The starting design is a 69-residue minibinder modelled against transcription elongation factor Spt5 from candidate division MSBL1.

Target sequence: MGEEPESKIFAIRTVINREREVAELIEDQNDYKDLSLKAILVSPRTSGYVYAEATSEAEILRATEDVKLVKDVIEKPASREDLEKILNPRPPVADVSYGDTVEIINGEFKGERGKVANISHSEEEVTVRMKTTAVSFSTTVGMDEVKPVEGNRA

Starting binder: GSIIFEILKKRFEVEKVKLNERFPLPKGPYIKIIPEKNGRYLFIWNLDDNKPDELYYVYIAEKDVPGLN

Folding the sequences together gives this model.
């Protein structure tokens, strides 16, 4: 019965561009309050967030309650899959299919919506057909440069 | 142990952590492990070769980094 309780990882919302400073302040609280935080992660992909690993949410709350740069602690723990995505630079494009409506999130067509006309997994690219009332055209962008629009399968 | 460390170990194929040693990645950046005060280690690596200033920072308690005990 000497098994260690499974830890959880919580997202901590911070003042943007202060994430590394927040991580250091949380570690100081960890030492000062004699807490047992296992890890603290700052990722360049998730601006405005720090992630902390502990065996309980209570430790996270105690470590953050006196850190003024902390805005919130997200109640739902991050899953291992979420953490792997954060630590892996590959885009989360698993749910994009032919005919899905997507929004372009980077580049010259940022904010435009269209339907998926082609998917190249080998090139990690997607071709999006965009429509207006008079004109349709296609552009090819990286899978990391689109996001699904809610209601694609309605 | 630490779930975050287990993910890092798998990603970098690190079987044993050595202090102040850089671990090369298959293509591109290195991970660097620095001992910090109060029994912590700082893991630093960049996101990819094309973004050298975008760095990950992970602080992990010494007791949660097996291979140093």
């Amino acid at each position: 019965m000497g098994e260690e309780p499974e830890s959880k990882i919580f997202a901590i919302r911070t003042v943007i561009n202060r994430e590394r400073e927040v991580a250091e302040l949380i570690e100081d609280q960890n030492d000062y309050k004699d807490l047992s935080l296992k890890a603290i992660l700052v990722s360049p992909r998730t601006s405005g967030y720090v992630y902390a690993e502990a065996t309980s949410e209570a430790e996270i709350l105690r470590a953050t309650e006196d850190v003024k740069l902390v805005k919130d602690v997200i109640e739902k723990p991050a899953s291992r899959e979420d953490l792997e995505k954060i630590l892996n630079p590959r885009p989360p494009v698993a749910d994009v299919s032919y005919g899905d409506t997507v929004e372009i999130i980077n580049g010259e067509f940022k904010g435009e919506r269209g339907k998926v006309a082609n998917i190249s997994h080998s090139e990690e690219e997607v071709t999006v057909r965009m429509k207006t009332t008079a004109v349709s055209f296609s552009t090819t962008v990286g899978m990391d440069e689109v996001k699904p629009v809610e209601g694609n399968r309605a | 142990g630490s779930i975050i460390f287990e993910i890092l170990k798998k990603r970098f194929e690190v079987e044993k952590v050595k202090l102040n040693e850089r671990f090369p990645l298959p293509k591109g950046p290195y991970i660097k492990i620095i001992p910090e005060k109060n029994g912590r280690y700082l893991f630093i690596w960049n996101l990819d070769d094309n973004k050298p200033d975008e760095l990950y920072y992970v602080y992990i308690a010494e007791k949660d980094v097996p291979g140093l005990n």

All structures and binding effects here are computed, not measured, and may be mistaken.

The binder's fourth strand runs alongside a target strand, with binder Y57, Y59 and A61 making backbone hydrogen bonds to target V42, I40 and K38. In the binder's first helix, I3 and I4 rest on target I9 and bond through their backbones to target E53, while binder I7 lies against the target helix carrying L83 and L87. Binder W45 and Y56 also meet L87, and binder R40 forms salt bridges with target E27 and D31.

## Variant 1: I3N, Y56I and A61L

Together, I3N, Y56I and A61L improve predicted affinity over the starting design. Just past the binder's fourth strand, L61 keeps alanine's backbone bond and adds side-chain contact with target E27, L37, K38 and I40. Binder I56 gives up tyrosine's contact with target P44 and its bond to the I86 backbone, but reaches L41. Binder N3 trades packing against target I9 and E53 for a hydrogen bond to S7. No single mutation can be credited, and all three pass into the incumbent, the best design so far.

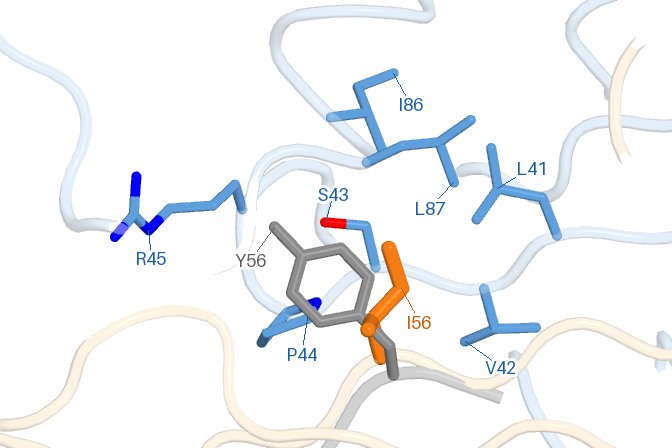
Y56I near target L41, S43, P44, I86 and L87, with the old side chain gray, the new one orange and target residues blue. Each close-up shows one of several predicted models, with close polar atoms joined by dashes; only those that persist from model to model count as bonds in the text.

## Variant 2: D48E

The D48E variant loses predicted affinity. In this binder loop, aspartate only grazes target R45, whereas the longer glutamate forms a salt bridge with it. That apparently favorable contact does not explain the decline, and D48 stays.

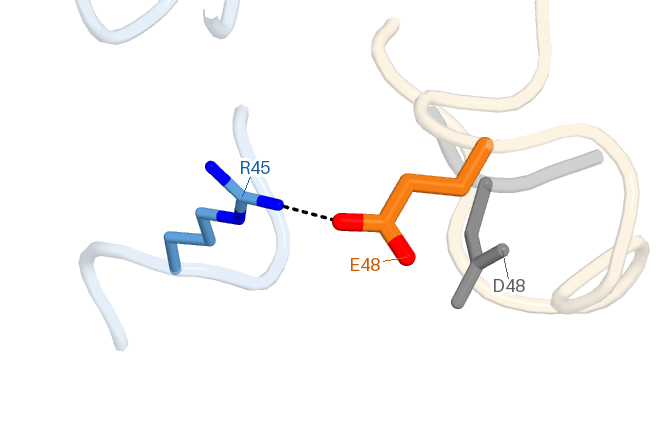
D48E beside target R45, with the old binder superimposed on the new pose.

## Variant 3: I4P, L8I and R40E

I4P, L8I and R40E seem to diminish modelled affinity sharply. Binder P4 loses isoleucine's contacts with target I9, A39 and E53, and proline has no backbone NH to donate a hydrogen bond. Binder E40 replaces two salt bridges with a negative charge near target E27, which is probably repulsive. Helix position 8 makes no lasting target contact with either side chain. The binder shifts on the target, and the set is rejected.

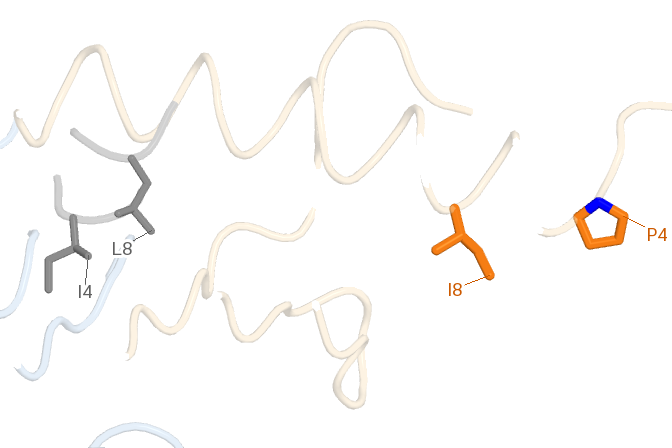
I4P and L8I, with the old binder superimposed on the new pose and no target residue near enough to draw.

## Variant 4: I7L, I56S and Y59E

For I7L, I56S and Y59E, the prediction is a steep decline from the incumbent. The variant cannot be placed reliably, so its contacts are unknown. In the incumbent, binder I7 meets target R80 and L87, binder I56 meets target L41, S43 and L87, and binder Y59 lies over target A23, E24 and I40. Serine offers less nonpolar surface and glutamate could be repelled by E24, but these effects cannot be separated. None of the mutations is kept.

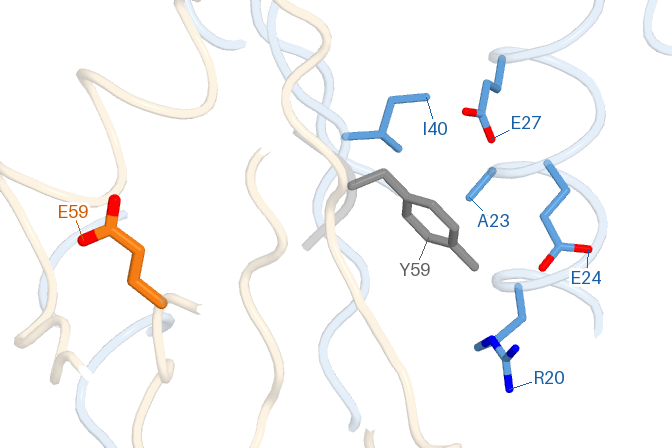
Y59E near target A23, E24 and I40, with the variant superimposed on the earlier design's pose.

## Variant 5: L47Y

The L47Y variant keeps roughly the same predicted affinity. Leucine in this binder loop rests against target R45, and the larger tyrosine reaches target P89 as well. The added contact brings no clear advantage, so L47 remains.

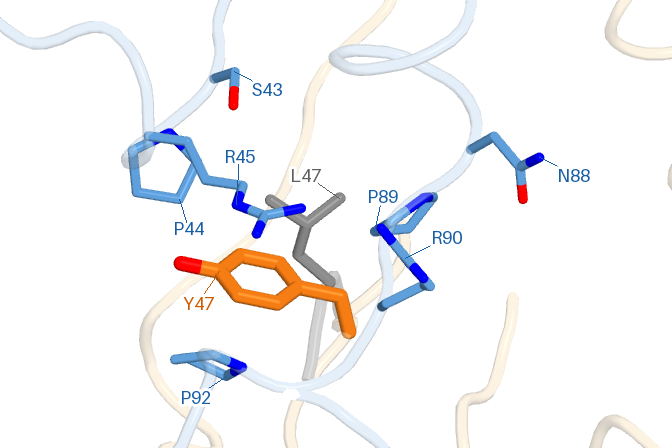
L47Y near target P44, R45, N88 and P89.

## Variant 6: Y57F

Y57F seems to diminish computed affinity. Phenylalanine on the binder's fourth strand preserves the backbone pairing with target V42 and still lies against target R20, but it lacks the hydroxyl that hydrogen-bonds to that arginine. Losing this bond is the likely cost, and Y57 is retained.

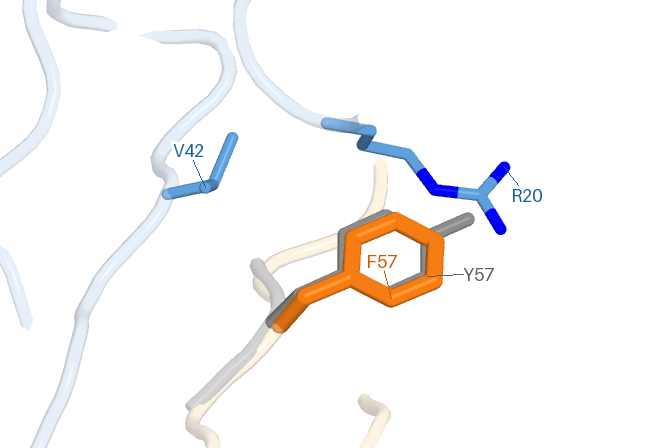
Y57F beside target R20 and V42.

## Variant 7: R40V

R40V brings a large predicted decline from the incumbent. Arginine reaches from the binder's third strand to pair with target E27 and D31, while the short, neutral valine holds no contact. The bond from binder Y57 to target R20 also disappears. Removing arginine is costly even without reversing the charge, which suggests that this acidic patch needs a positive partner. R40 stays.

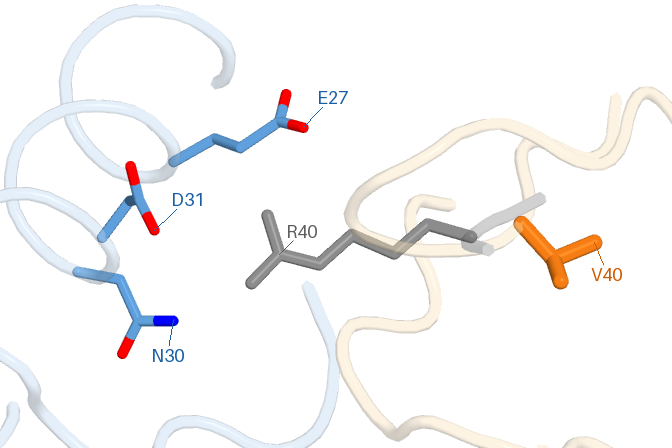
R40V near target E27, N30 and D31.

## Variant 8: I4R

The I4R variant is predicted to lose affinity heavily. Isoleucine near the start of the binder's helix sits against target I9, A39 and E53, and arginine maintains none of these contacts. The binder moves, and its first three residues lose hydrogen bonds to target K38, E53 and S7. A long, charged side chain appears ill suited to this largely nonpolar spot, so the incumbent keeps I4.

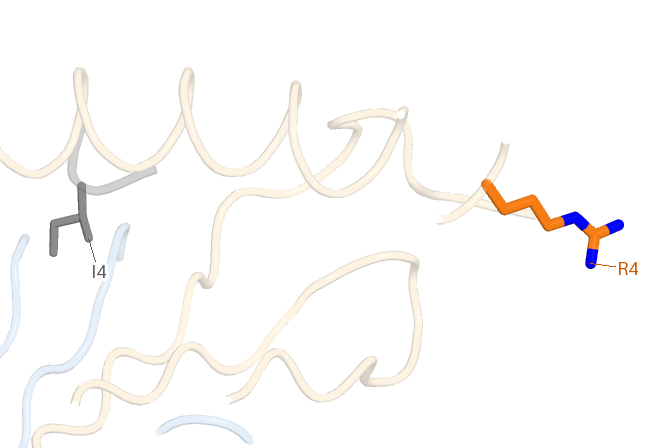
I4R, with the old binder superimposed on the new pose and no target residue within drawing range.

## Variant 9: L55Q

L55Q seems to leave modelled affinity intact. Both side chains, in the loop before the binder's fourth strand, only brush target V42 and P44, which may be why a polar replacement is tolerated. The mutation is not adopted.

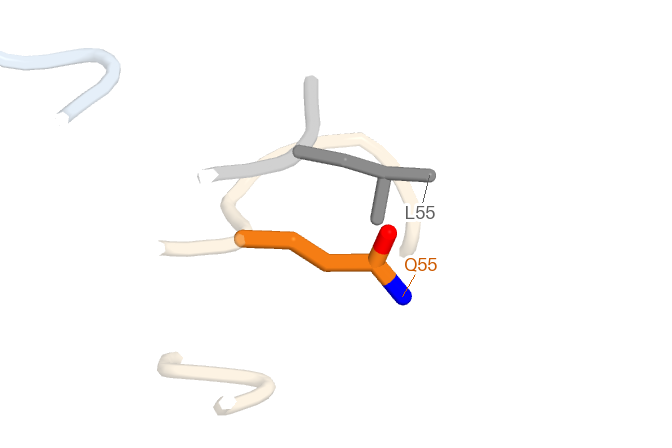
L55Q, with no target residue near enough to draw.

## Variant 10: S2T, P29G and L61K

S2T, P29G and L61K produce no clear departure from the incumbent's predicted affinity. Binder T2 preserves serine's hydrogen bond to target E53, and binder position 29 stays out of contact. Binder K61 retains the backbone bond to target K38 but sheds leucine's packing, while binder E62 loses its salt bridge to K38. Opposing effects could be cancelling, and the set is not carried forward.

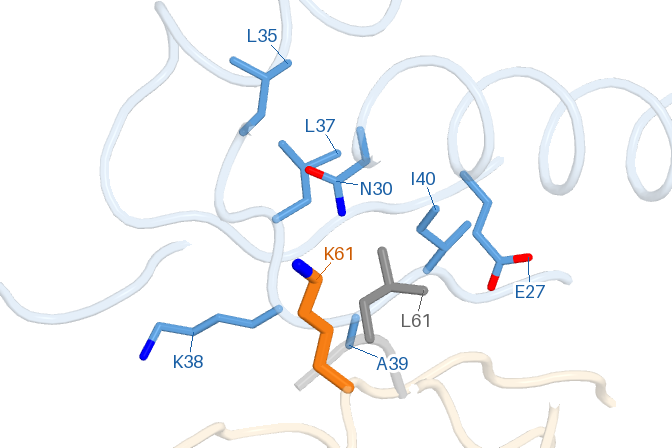
L61K near target E27, L37, K38 and I40.

## Variant 11: R40D, V58T and L61V

The variant with R40D, V58T and L61V suffers a large loss of predicted affinity. The binder adopts a different pose in which none of the three positions holds on to the target. Gone are binder R40's salt bridges, V58's faint contacts, and L61's packing and backbone bond. Losing arginine is a plausible cause, given R40V, although the other mutations may contribute. The incumbent stands.

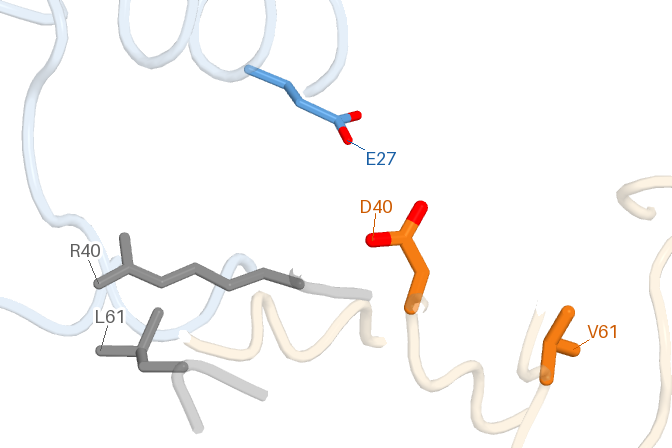
L61V and R40D with target E27, the old binder superimposed on the new pose.

## Variant 12: W45I

W45I seems to enhance computed affinity. Tryptophan on the binder's third strand lies against target L87, which isoleucine hardly reaches. However, binder L8 and L47 now close on L87, and binder V58 gains contact with target L41. Removing the bulky ring may let the surrounding side chains settle more snugly. W45I joins the incumbent.

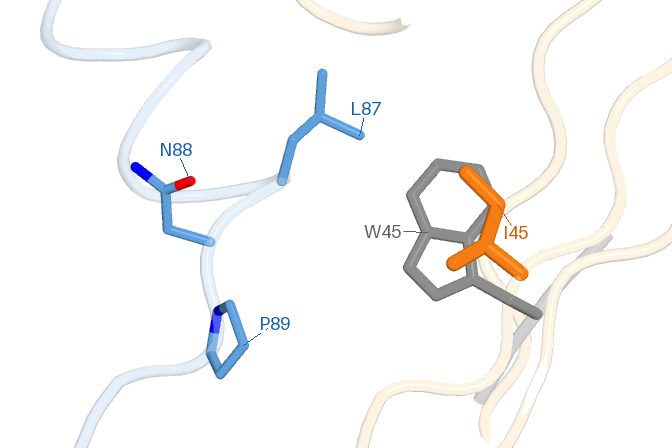
W45I near target L87, N88 and P89.

## Variant 13: L61Y

L61Y gives a predicted decline from the incumbent. Tyrosine keeps the backbone bond to target K38 and adds a hydrogen bond to target N30, but loses leucine's contacts with target E27 and I40. Binder R40 also loses its salt bridge to target D31. The new bond apparently fails to offset these losses, and L61 stays.

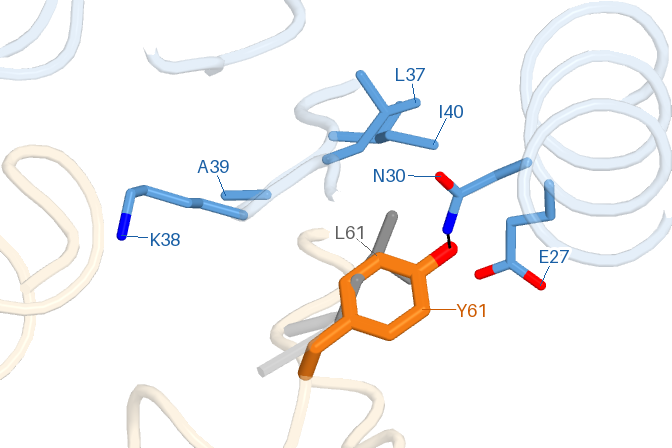
L61Y near target E27, N30, L37, K38 and I40.

## Variant 14: P29G

The P29G variant gains predicted affinity. Neither residue, in the binder's second strand, makes sustained contact with the target, so contacts do not explain the gain. Relieving proline's backbone constraint might help the fold. The mutation showed no net benefit alongside S2T and L61K in an earlier incumbent, but alone it is carried forward.

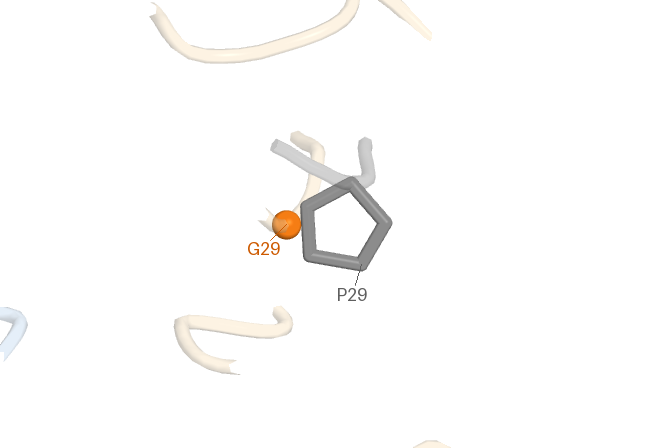
P29G, with no target residue within drawing range.

## Variant 15: I56Y, Y57M and V58L

I56Y, Y57M and V58L seem to diminish modelled affinity. The restored binder Y56 spreads across target S43, P44, R45, I86 and L87 and bonds to the I86 backbone, while binder L58 meets target L41 as valine does. Binder M57 keeps the strand pairing but loses the hydrogen bond to target R20, echoing Y57F. Binder L8 and L47 also withdraw from L87. These losses may outweigh tyrosine's broader contact, and all three mutations are dropped.

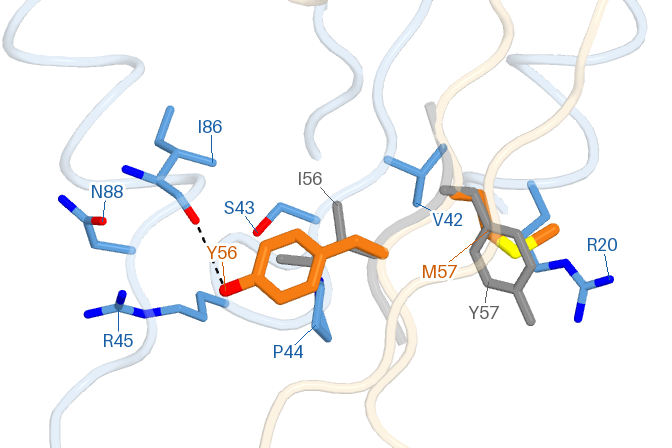
I56Y and Y57M near target R20, V42, S43, P44, R45 and I86.

## Variant 16: G1D, N3I and N50L

With G1D, N3I and N50L, predicted affinity stays about level with the incumbent's. Binder D1 loses glycine's backbone bonds to target E4 and K38, and binder I3 exchanges hydrogen bonds to target S7 for packing against I9 and E53. In a binder loop, L50 reaches target P44 and R45, which asparagine does not engage. The gains and losses may balance, and the incumbent is unchanged.

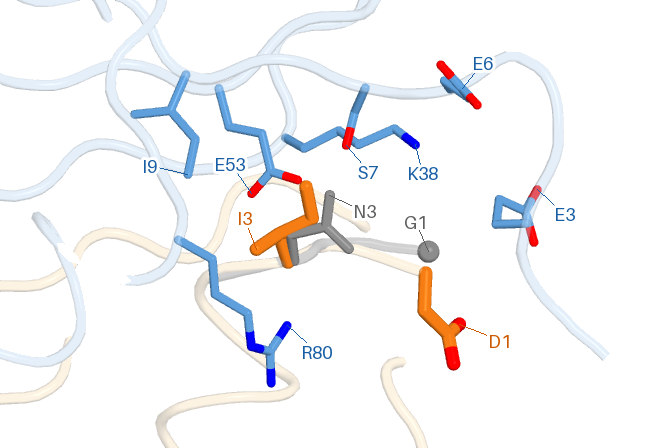
N3I and G1D near target S7, I9, K38 and E53.

## Variant 17: G1D

The G1D variant essentially keeps its predicted affinity. The binder's first residue retains its backbone bond to target K38 and loses the one to target E4, suggesting that the latter matters little. G1 remains.

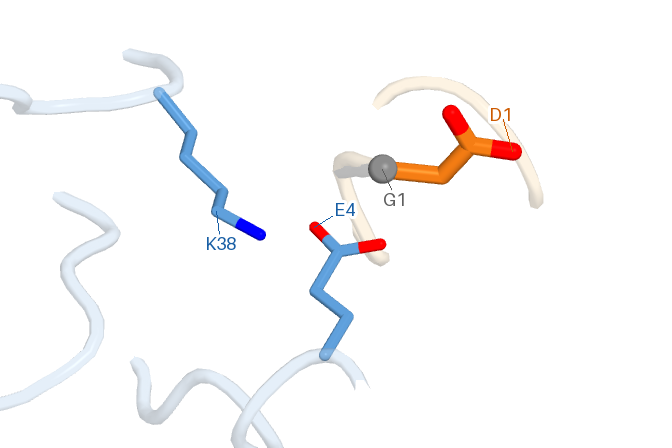
G1D beside target E4 and K38.

## The best design and what the target favors

The best design is variant 14, which carries I3N, P29G, W45I, Y56I and A61L. Its predicted binding is far better than the starting design's, and its interface is modelled with confidence.

Final binder: GSNIFEILKKRFEVEKVKLNERFPLPKGGYIKIIPEKNGRYLFIINLDDNKPDELIYVYILEKDVPGLN

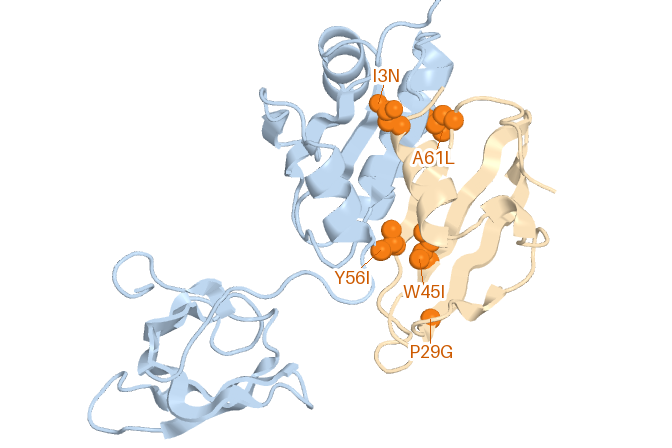
The final complex, with the target pale blue, the binder pale orange and side chains that differ from the start as orange spheres.

The predictions favor a binder that pairs its backbone with target K38, I40 and V42 and has two further anchors: a nonpolar I4 against target I9 and A39, and a positive R40 facing target E27 and D31. Along the paired segment, binder position 57 does best with tyrosine, whose hydroxyl reaches target R20, and leucine outperforms tyrosine at 61. Binder I56 and Y59 supply aliphatic and aromatic packing, though both are tested only in combinations. Isoleucine is favored over tryptophan at binder position 45, near target L87, and glycine over proline at binder position 29, away from the interface.

Binder positions 1, 47 and 55 tolerate the substitutions tried. The predictions argue most strongly against putting arginine in place of I4 or removing it from position 40. They also caution against counting on an added salt bridge or hydrogen bond, since D48E and L61Y each make one and still lower expected affinity.